User: The target is an RbsD/FucU family protein from an uncultured Pseudoteredinibacter species, possibly just one domain of it, and the binder is an antibody Fv.

Target sequence: MLKKIPDIISPDLLYTLAQMGHGDDIAIVDANFPATSHAQKLIRADASNSDQLLSAILQLMPIDDFSSDSLRVMAMANGELPTIAQDFSRICHFAEDREVLPHGLSRQDFYQQAKNAFCIVATSERRLYANCLIRKGVVPPGSTHS

Starting design: VH: QVQLQESGAEVMKPGASVKISCKATGYISYFQIIEWVKQRPGHGLEWIGEIQIAADKAYYNEKFKGKATFTADTSSNTAYMQLSSLTSEDSAVYYCARHESEDYYWGQGTTLTVSS VL: DIELTQSPATLSVTPGDSVSLSCRASQSVLNYLHWYQQKSHESPRLLIKYASQRDSGIPSRFSGSGSGTDFTLSINSVETEDFGMYFCQQDLSGPITFGGGTKLEIK

Backbone model:
């Protein structure tokens, strides 16, 4: 185990986060998501819920602040956002010290964007529609981490 | 099912400080946020701010910066709000509330009376 | 800050009447709009979450509708226990804000 690194961050996930550049996407997906067929790079986090894993990742990975859709979530069939989307948004808010509002995608658009993500992290999350895409940002020069 | 238990009613003099507690019991998610809300008689509800218990990290409504201070005790899953430099305008019922994606819970309220 | 405007401020009805309460947001809150009932000397009780979802144990005479900026709480056949205050609340964007309330009272 490493100091300052959340225990649920596997070595492979840590390496992947370090490889990602500004603007690269990571998808965090629930147990029902077709992760194997859609991933360019697949990491399995089978002992984790999606909100827990997102919180851990965001201790390490900054979120892009140049676009309004840095947090994307899967909309339900009726077009409404799932209740977990608010949890994702609040986790991002606390990690970034600013509001990060969820942007809803249709299931098909989410699948398409996940296929283009740098990495898909498959979790054991049982809640439906518990999927998000996060765009990596930058750490400003000379900043202290907060 | 989550339940929120607040500390009991307080009667305080102007200029004092008071600390109100909010203990969460039942199912506890990894990412727990406690909201604090003020309700004065004849007034609406005002959001004071929120704290994530596990991270001990808080955000305040600008109107309450300097008035309210949030802390948390992760081991007892308890959030605290301290109100400083009390005035009669601080007399209100103070609620803690927990927002979860599936459920919303409110404490029973803590009545604070500030009088000479 | 997102302002929530509730109307009417007071609604006087006879038990058995059907009523609608309005909440209008100053900008879109998507479906992050919730409705509460508060009786005298009690804490708020959640009725409707995410604009249209009844909370557990809430009678089917309560329903919510709307999205974006315009929301409605409907009560079919008001019962005597329904009299009290009703608030809407948004939590899409901070600060979290509440409407000024609608008092539902017996005619």
């Amino acid at each position: 185990m490493l100091k300052k690194i959340p225990d649920i961050i596997s070595p492979d996930l840590l390496y992947t986060l370090a490889q990602m550049g500004h603007g690269d996407d990571i998808a965090i997906v629930d147990a029902n998501f077709p992760a194997t067929s859609h991933a360019q790079k697949l990491i399995r986090a089978d002992a984790s819920n999606s909100d827990q894993l997102l919180s851990a990742i965001l201790q390490l990975m900054p979120i892009d602040d140049f676009s309004s859709d840095s947090l994307r979530v899967m909309a339900m069939a009726n077009g409404e956002l799932p209740t977990i989307a608010q949890d994702f948004s609040r986790i991002c808010h606390f990690a970034e010290d600013r509001e990060v509002l969820p942007h809803g995608l249709s299931r098909q658009d989410f699948y398409q964007q996940a296929k283009n993500a740098f990495c898909i992290v498959a979790t054991s999350e049982r809640r439906l529609y518990a999927n998000c895409l996060i765009r990596k940002g930058v750490v400003p020069p000379g900043s202290t981490h907060s | 099912q989550v339940q929120l238990q607040e500390s009991g009613a307080e009667v305080m003099k102007p200029g004092a400080s008071v600390k109100i507690s909010c203990k969460a019991t039942g199912y506890i998610s990894y990412f727990q946020i406690i909201e604090w809300v003020k309700q004065r008689p004849g007034h609406g509800l005002e959001w004071i701010g929120e704290i994530q218990i596990a991270a001990d990290k808080a955000y305040y409504n600008e109107k309450f910066k300097g008035k309210a201070t949030f802390t948390a005790d992760t081991s007892s899953n308890t959030a605290y709000m301290q109100l400083s430099s009390l005035t009669s305008e601080d007399s209100a019922v103070y609620y803690c509330a927990r927002h979860e994606s599936e459920d919303y819970y409110w404490g029973q309220g803590t009545t604070l009376t500030v009088s000479s | 800050d997102i302002e929530l405007t509730q109307s009417p401020a007071t609604l006087s009805v006879t038990p058995g009447d059907s009523v609608s309460l309005s909440c209008r947001a100053s900008q879109s809150v998507l479906n992050y709009l919730h409705w509460y009932q508060q009786k005298s000397h009690e804490s708020p009780r959640l009725l409707i979450k995410y604009a249209s979802q009844r909370d557990s144990g809430i009678p089917s005479r309560f329903s919510g509708s709307g999205s974006g900026t315009d929301f409605t709480l409907s009560i079919n056949s008001v019962e005597t226990e329904d009299f009290g205050m009703y608030f809407c609340q948004q939590d899409l964007s901070g600060p979290i804000t509440f409407g000024g309330g609608t008092k539902l009272e017996i005619k």

Where is the site?

Reply: It centres on the target's helical stretch from Thr83 to Phe94, with flanking loops and a helical patch around Gln52. Binder residues are marked VH or VL, unmarked ones are the target's, and numbering is sequential along each chain. All structures and binding outcomes here are computed, not measured.

User: VH Tyr59 lies against His93, Phe94 and Asp97, hydrogen-bonding to the last. Does VH Tyr59→Thr make a better or a worse binder?

Reply: A far worse one, by prediction, with no reliable bound structure. Threonine is probably too short to reach these residues. The starting sequence remains the working design.

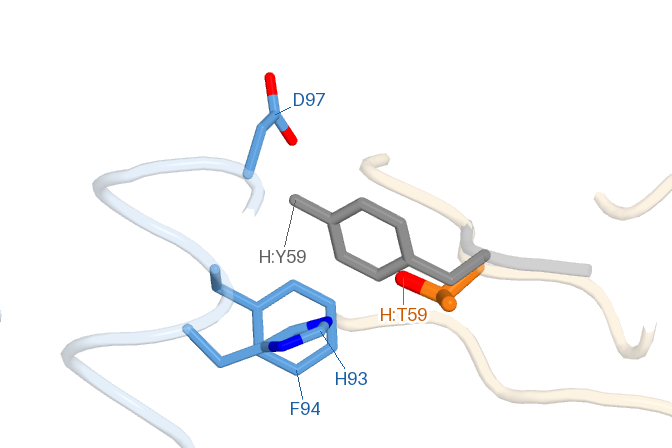
VH Tyr59→Thr beside His93, Phe94 and Asp97, with the old side chain gray, the new one orange and target residues blue. Only one of the repeated predictions is pictured each time, with dashes for its possible hydrogen bonds; a bond that most other predictions lack is treated as absent in the text.

User: VL Leu30 only grazes Leu81. Does VL Leu30→Tyr leave binding unchanged?

Reply: No, predicted binding rises sharply, and this becomes the working design. The tyrosine rests against Leu81, while VL Asn31 picks up Glu80 and VL Tyr32 bonds to the Pro82 backbone. The larger ring plausibly fills a gap and settles its loop against the target.

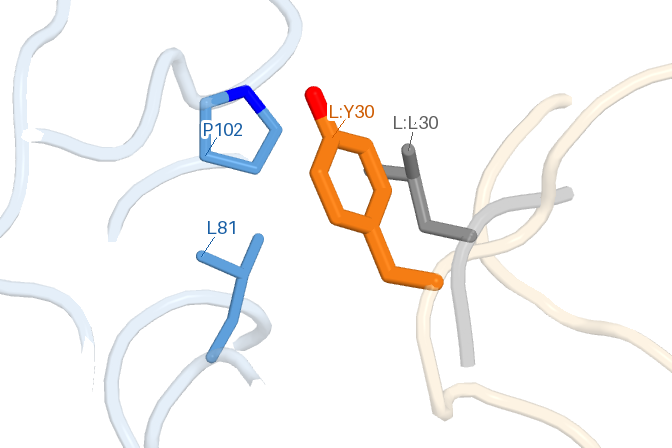
VL Leu30→Tyr near Leu81 and Pro102.

User: VH Tyr30 touches Gln52, VH Glu50 touches Phe94, and VH Lys57 holds Phe94 and forms a salt bridge with Asp97. Could VH Tyr30→Met + VH Glu50→Asp + VH Lys57→Thr boost binding?

Reply: No, it is predicted to reduce binding greatly, and no dependable complex emerges. Losing lysine's reach and charge is one possible cause, but the three changes cannot be separated.

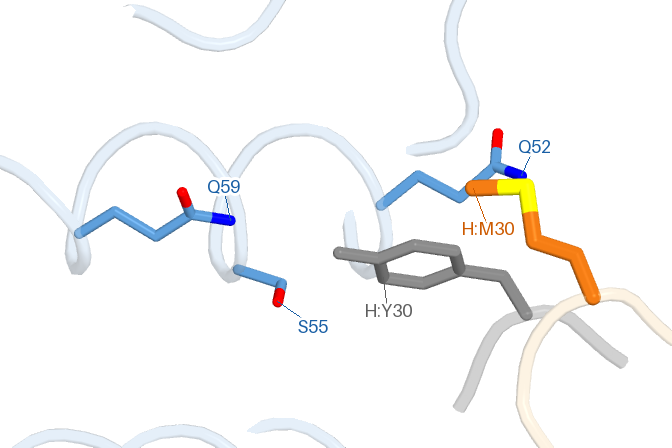
VH Tyr30→Met near Gln52, Ser55 and Gln59, with the variant laid onto the earlier pose.

User: VH Ser101 hydrogen-bonds to Asp87, and VH Tyr59 still spans His93, Phe94 and Asp97. Is VH Tyr59→Gln + VH Ser101→Asp better or worse?

Reply: Neither; predicted binding stays comparable, and the working design stands. The aspartate loses Asp87 and just brushes Arg127. Glutamine gives up Asp97 but keeps His93 and Phe94, hydrogen-bonding to the histidine. Given threonine's result, reach may matter more here than a ring.

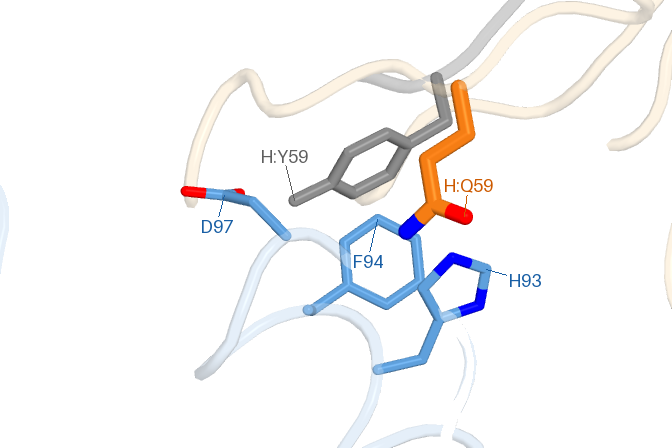
VH Tyr59→Gln beside His93, Phe94 and Asp97.

User: VL Tyr50 rests on Thr83 and hydrogen-bonds to Gln86. Does binding stay the same with VL Tyr50→Phe?

Reply: No, predicted binding goes down. The ring touches both residues, but the hydrogen bond is gone, and VH Phe31 loses Phe94. Since only a hydroxyl is removed, its bond to the Gln86 amide probably matters.

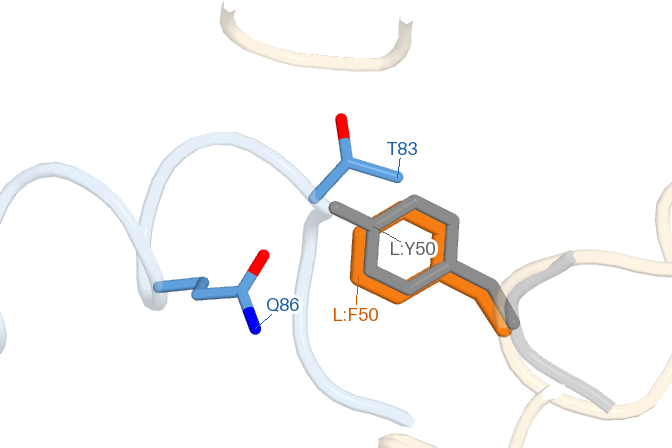
VL Tyr50→Phe beside Thr83 and Gln86.

User: VH Phe31 sits against Arg90, Ile91 and Phe94, VL Tyr30 against Leu81, and VL Tyr50 against Thr83 and Gln86. Could VH Phe31→Ile + VL Tyr30→His + VL Tyr50→Phe strengthen binding?

Reply: No, binding is expected to weaken greatly. Histidine keeps Leu81, but isoleucine reaches only Ile91 and phenylalanine only Thr83. Reduced coverage of the helix probably compounds the missing Gln86 bond.

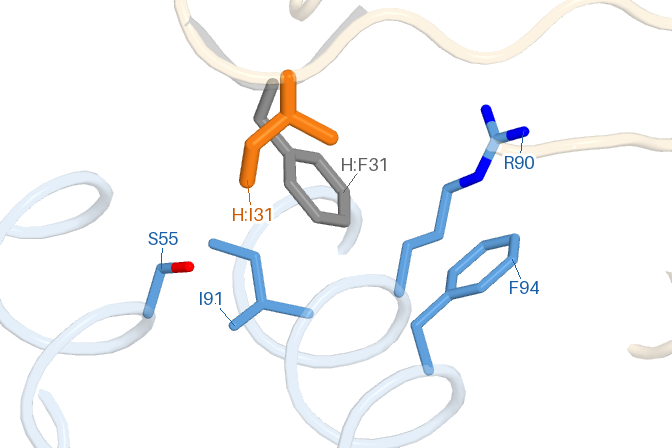
VH Phe31→Ile near Ser55, Arg90, Ile91 and Phe94.

User: VL Tyr32 contacts Leu81 and Gln86, with hydrogen bonds to the Pro82 and Gln86 backbones. VH Tyr30 meets Gln52, and VH Tyr59 meets His93, Phe94 and Asp97. Is VH Tyr30→Thr + VH Tyr59→Pro + VL Tyr32→Ser better or worse?

Reply: Far worse in the prediction, which finds no convincing placement. Replacing three large rings with small side chains presumably removes too much contact surface.

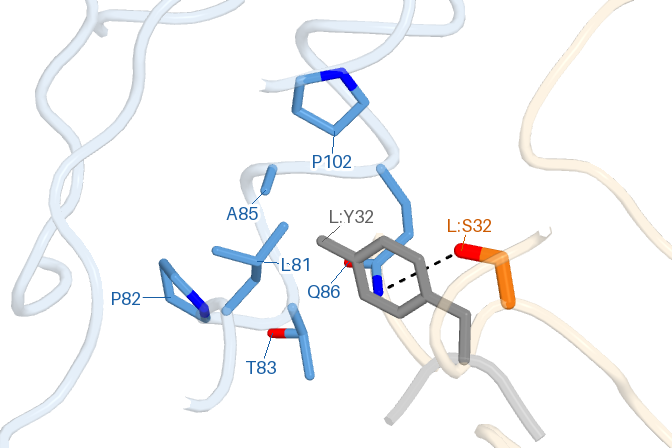
VL Tyr32→Ser near Leu81, Pro82 and Gln86.

User: With those same contacts in place, does VH Tyr30→Phe + VL Tyr32→Phe leave binding unchanged?

Reply: No, predicted binding goes up, making this the working design. VH Phe30 now covers Asp51 and Ser55 as well as Gln52. VL Phe32 keeps Leu81 and Gln86 without the hydrogen bonds. Plain rings may fit more snugly at these spots, though either change could be responsible.

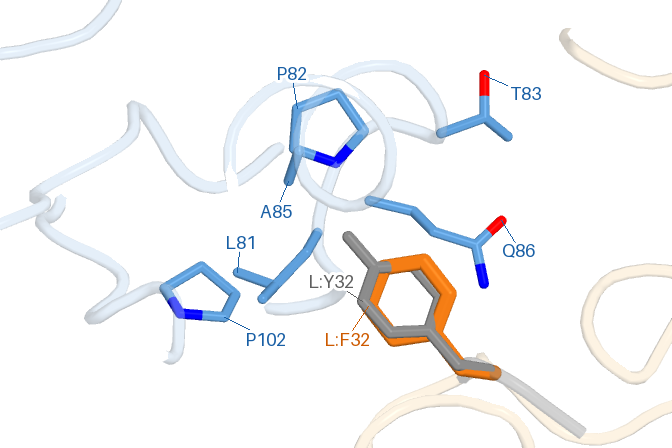
VL Tyr32→Phe near Leu81, Pro82 and Gln86.

User: VH Ser101 now has no stable contact, VL Phe32 lies on Leu81 and Gln86, and VL Asp91 hydrogen-bonds to Gln86. Could VH Ser101→Thr + VL Phe32→Arg + VL Asp91→Glu boost binding?

Reply: No, it is predicted to cut binding sharply, leaving no trustworthy pose. A charge beside greasy Leu81 or crowding around Gln86 might explain it.

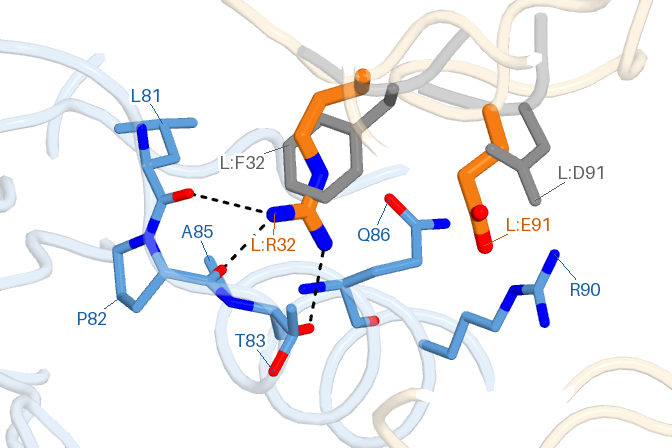
VL Phe32→Arg and VL Asp91→Glu near Leu81, Gln86 and Arg90.

User: VH Phe30 covers Asp51, Gln52 and Ser55, VH Phe31 covers Arg90, Ile91 and Phe94, and the VL Gly94 backbone bonds to Glu99. Is VH Phe30→Val + VH Phe31→Pro + VL Gly94→Asp better or worse?

Reply: Worse, as modelled. Neither valine nor proline holds the target. Aspartate keeps the backbone bond but puts a negative charge beside Glu99. Lost packing and repulsion may both contribute.

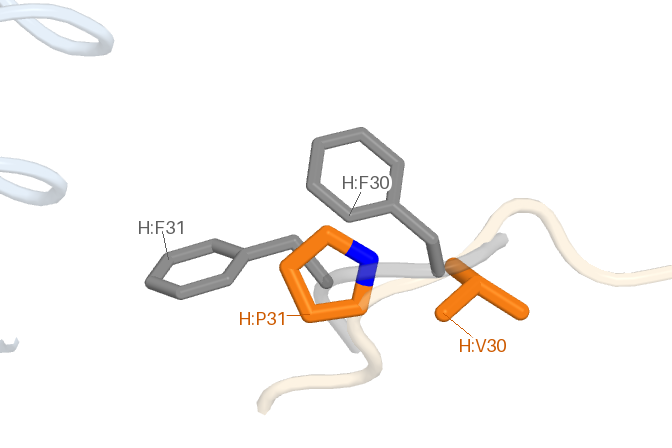
VH Phe30→Val and VH Phe31→Pro, with the old binder laid onto the new pose and no target residue close enough to draw.

User: VH Phe30 has that same patch, and VL Tyr50 holds Thr83 and Gln86. Is binding unchanged by VH Phe30→Tyr + VL Tyr50→Ser?

Reply: No, predicted binding falls steeply. Tyrosine reaches only Gln52, and serine merely skims Glu80 and Thr83. New VH Ser101 bonds to Asp87 and Arg127 apparently cannot compensate. Serine has a hydroxyl, but is probably too short to deliver it to Gln86.

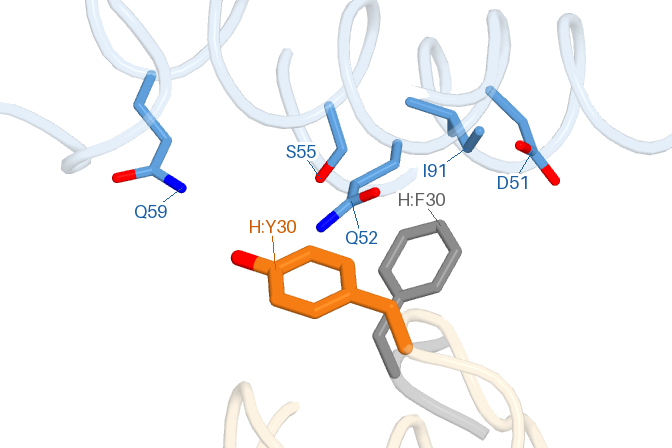
VH Phe30→Tyr near Asp51, Gln52 and Ser55.

User: VH Glu50 touches Phe94, and VL Gly94 has its backbone bond to Glu99. Could VH Glu50→Ile + VL Gly94→Ala improve binding?

Reply: No, binding is expected to stay level, so neither change is kept. Both contacts survive, with small gains and losses elsewhere. Isoleucine can supply nonpolar contact with Phe94, and alanine offers the same backbone bond.

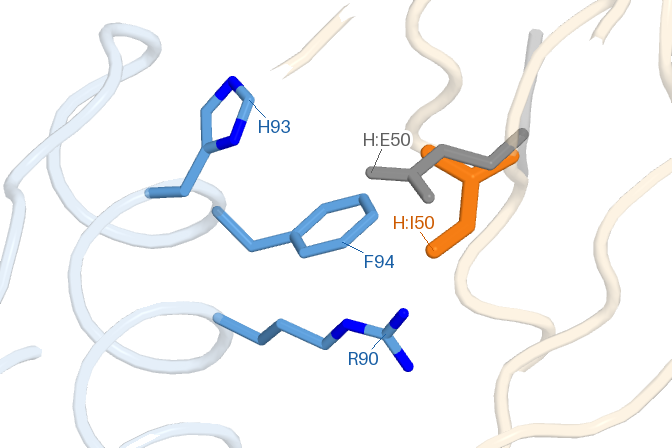
VH Glu50→Ile near Arg90, His93 and Phe94.

User: VL Tyr30 rests on Leu81, VL Asn31 touches Glu80 and bonds to the Leu81 backbone, and VL Tyr50 holds Thr83 and Gln86. Is VL Tyr30→Leu + VL Asn31→Asp + VL Tyr50→Leu better or worse?

Reply: Far worse, by prediction, and the binder shifts position. VL Leu30 only grazes Pro102, aspartate hardly meets Glu80, and VL Leu50 keeps Thr83 without the Gln86 bond. Undoing the earlier Leu81 gain probably contributes, as may placing an acid near Glu80.

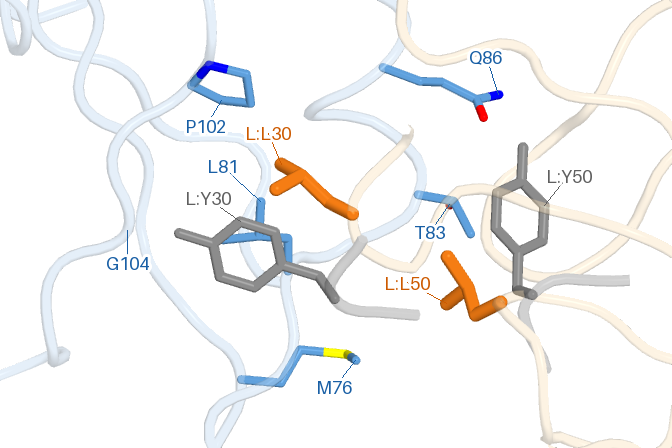
VL Tyr50→Leu and VL Tyr30→Leu near Leu81, Thr83, Gln86 and Pro102.

User: VH Glu50 still lies against Phe94. Does VH Glu50→Arg leave binding unchanged?

Reply: Yes, the prediction is about the same, and the working design stands. Arginine keeps Phe94 while bringing a like charge close to Arg90, and VH Glu102 loses its bond to Thr83. The contacts do not explain why this costs so little.

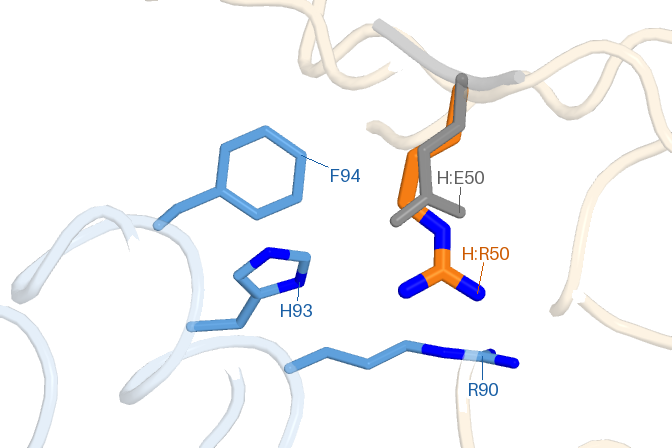
VH Glu50→Arg near Arg90, His93 and Phe94.

User: VH Gln52 touches Phe94, VH His99 has no lasting contact, and VL Asp91 bonds to Gln86 through backbone and side chain. Could VH Gln52→Leu + VH His99→Met + VL Asp91→Thr boost binding?

Reply: Yes, it is predicted to, and this becomes the working design. Leucine keeps Phe94, threonine keeps a Gln86 bond, and methionine's backbone bonds to Gln86 and Arg90. VH Ser101 also regains Thr83 and Asp87. A better-seated CDR-H3 or a greasier partner for Phe94 may help, but no single change can be credited.

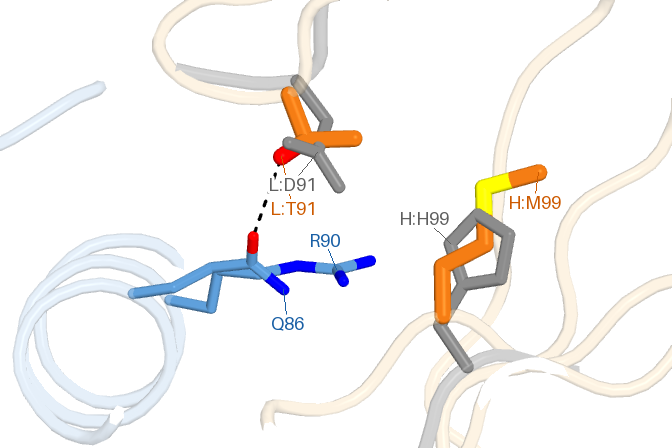
VH His99→Met and VL Asp91→Thr beside Gln86 and Arg90.

User: VH Ala55 makes no consistent contact, VH Tyr104 hydrogen-bonds to Gln86, and the VL Gly94 backbone bonds to Glu99. Is VH Ala55→Thr + VH Tyr104→Ile + VL Gly94→Leu better or worse?

Reply: Neither; predicted binding stays comparable, so the variant is not kept. Threonine and isoleucine have no firm contact, while leucine keeps the Glu99 bond and adds His93. That gain may offset the lost Gln86 bond.

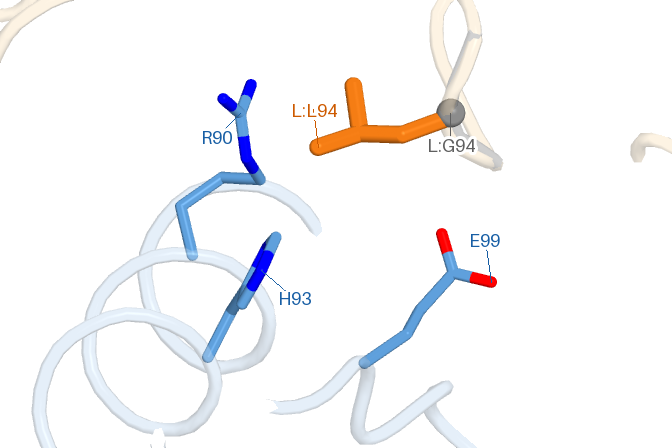
VL Gly94→Leu near Arg90, His93 and Glu99.

User: Which design is best overall?

Reply: The one carrying VH Tyr30→Phe + VH Gln52→Leu + VH His99→Met + VL Leu30→Tyr + VL Tyr32→Phe + VL Asp91→Thr. It is predicted to bind far better than the start, with a confidently modelled interface.

Final design: VH: QVQLQESGAEVMKPGASVKISCKATGYISFFQIIEWVKQRPGHGLEWIGEILIAADKAYYNEKFKGKATFTADTSSNTAYMQLSSLTSEDSAVYYCARMESEDYYWGQGTTLTVSS VL: DIELTQSPATLSVTPGDSVSLSCRASQSVYNFLHWYQQKSHESPRLLIKYASQRDSGIPSRFSGSGSGTDFTLSINSVETEDFGMYFCQQTLSGPITFGGGTKLEIK

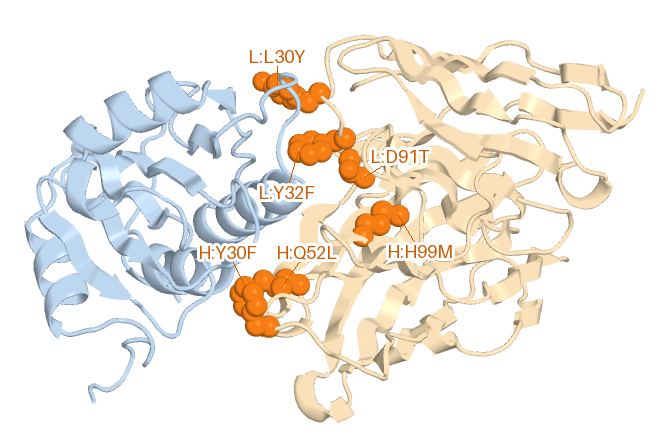
The final complex, target pale blue and binder pale orange, with side chains that differ from the start as orange spheres.

User: What does this target want from a binder?

Reply: The predictions favor aromatic rings over its exposed patches, with hydrogen bonds around Gln86. The clearest cases are tyrosine at VL 30, against Leu81, and tyrosine at VL 50, whose hydroxyl reaches Gln86. The best design also has phenylalanines at VL 32 by Leu81, VH 30 by Gln52, and VH 31 across Arg90, Ile91 and Phe94, though these are only varied alongside other changes. VH 59 appears to need a side chain long enough to meet His93 and Phe94.

VH Leu52, VH Met99 and VL Thr91 are favored as a set. Salt bridges from VH Glu35 to Arg90 and VH Lys57 to Asp97 are present at both start and finish, but their individual value is untested. VH 50 tolerates isoleucine or arginine, and VL 94 accepts alanine or leucine in the combinations tried.

The predictions argue against shrinking the contact rings to small side chains or removing the VL Tyr50 hydroxyl and, less firmly, against placing acids beside Glu80 or Glu99.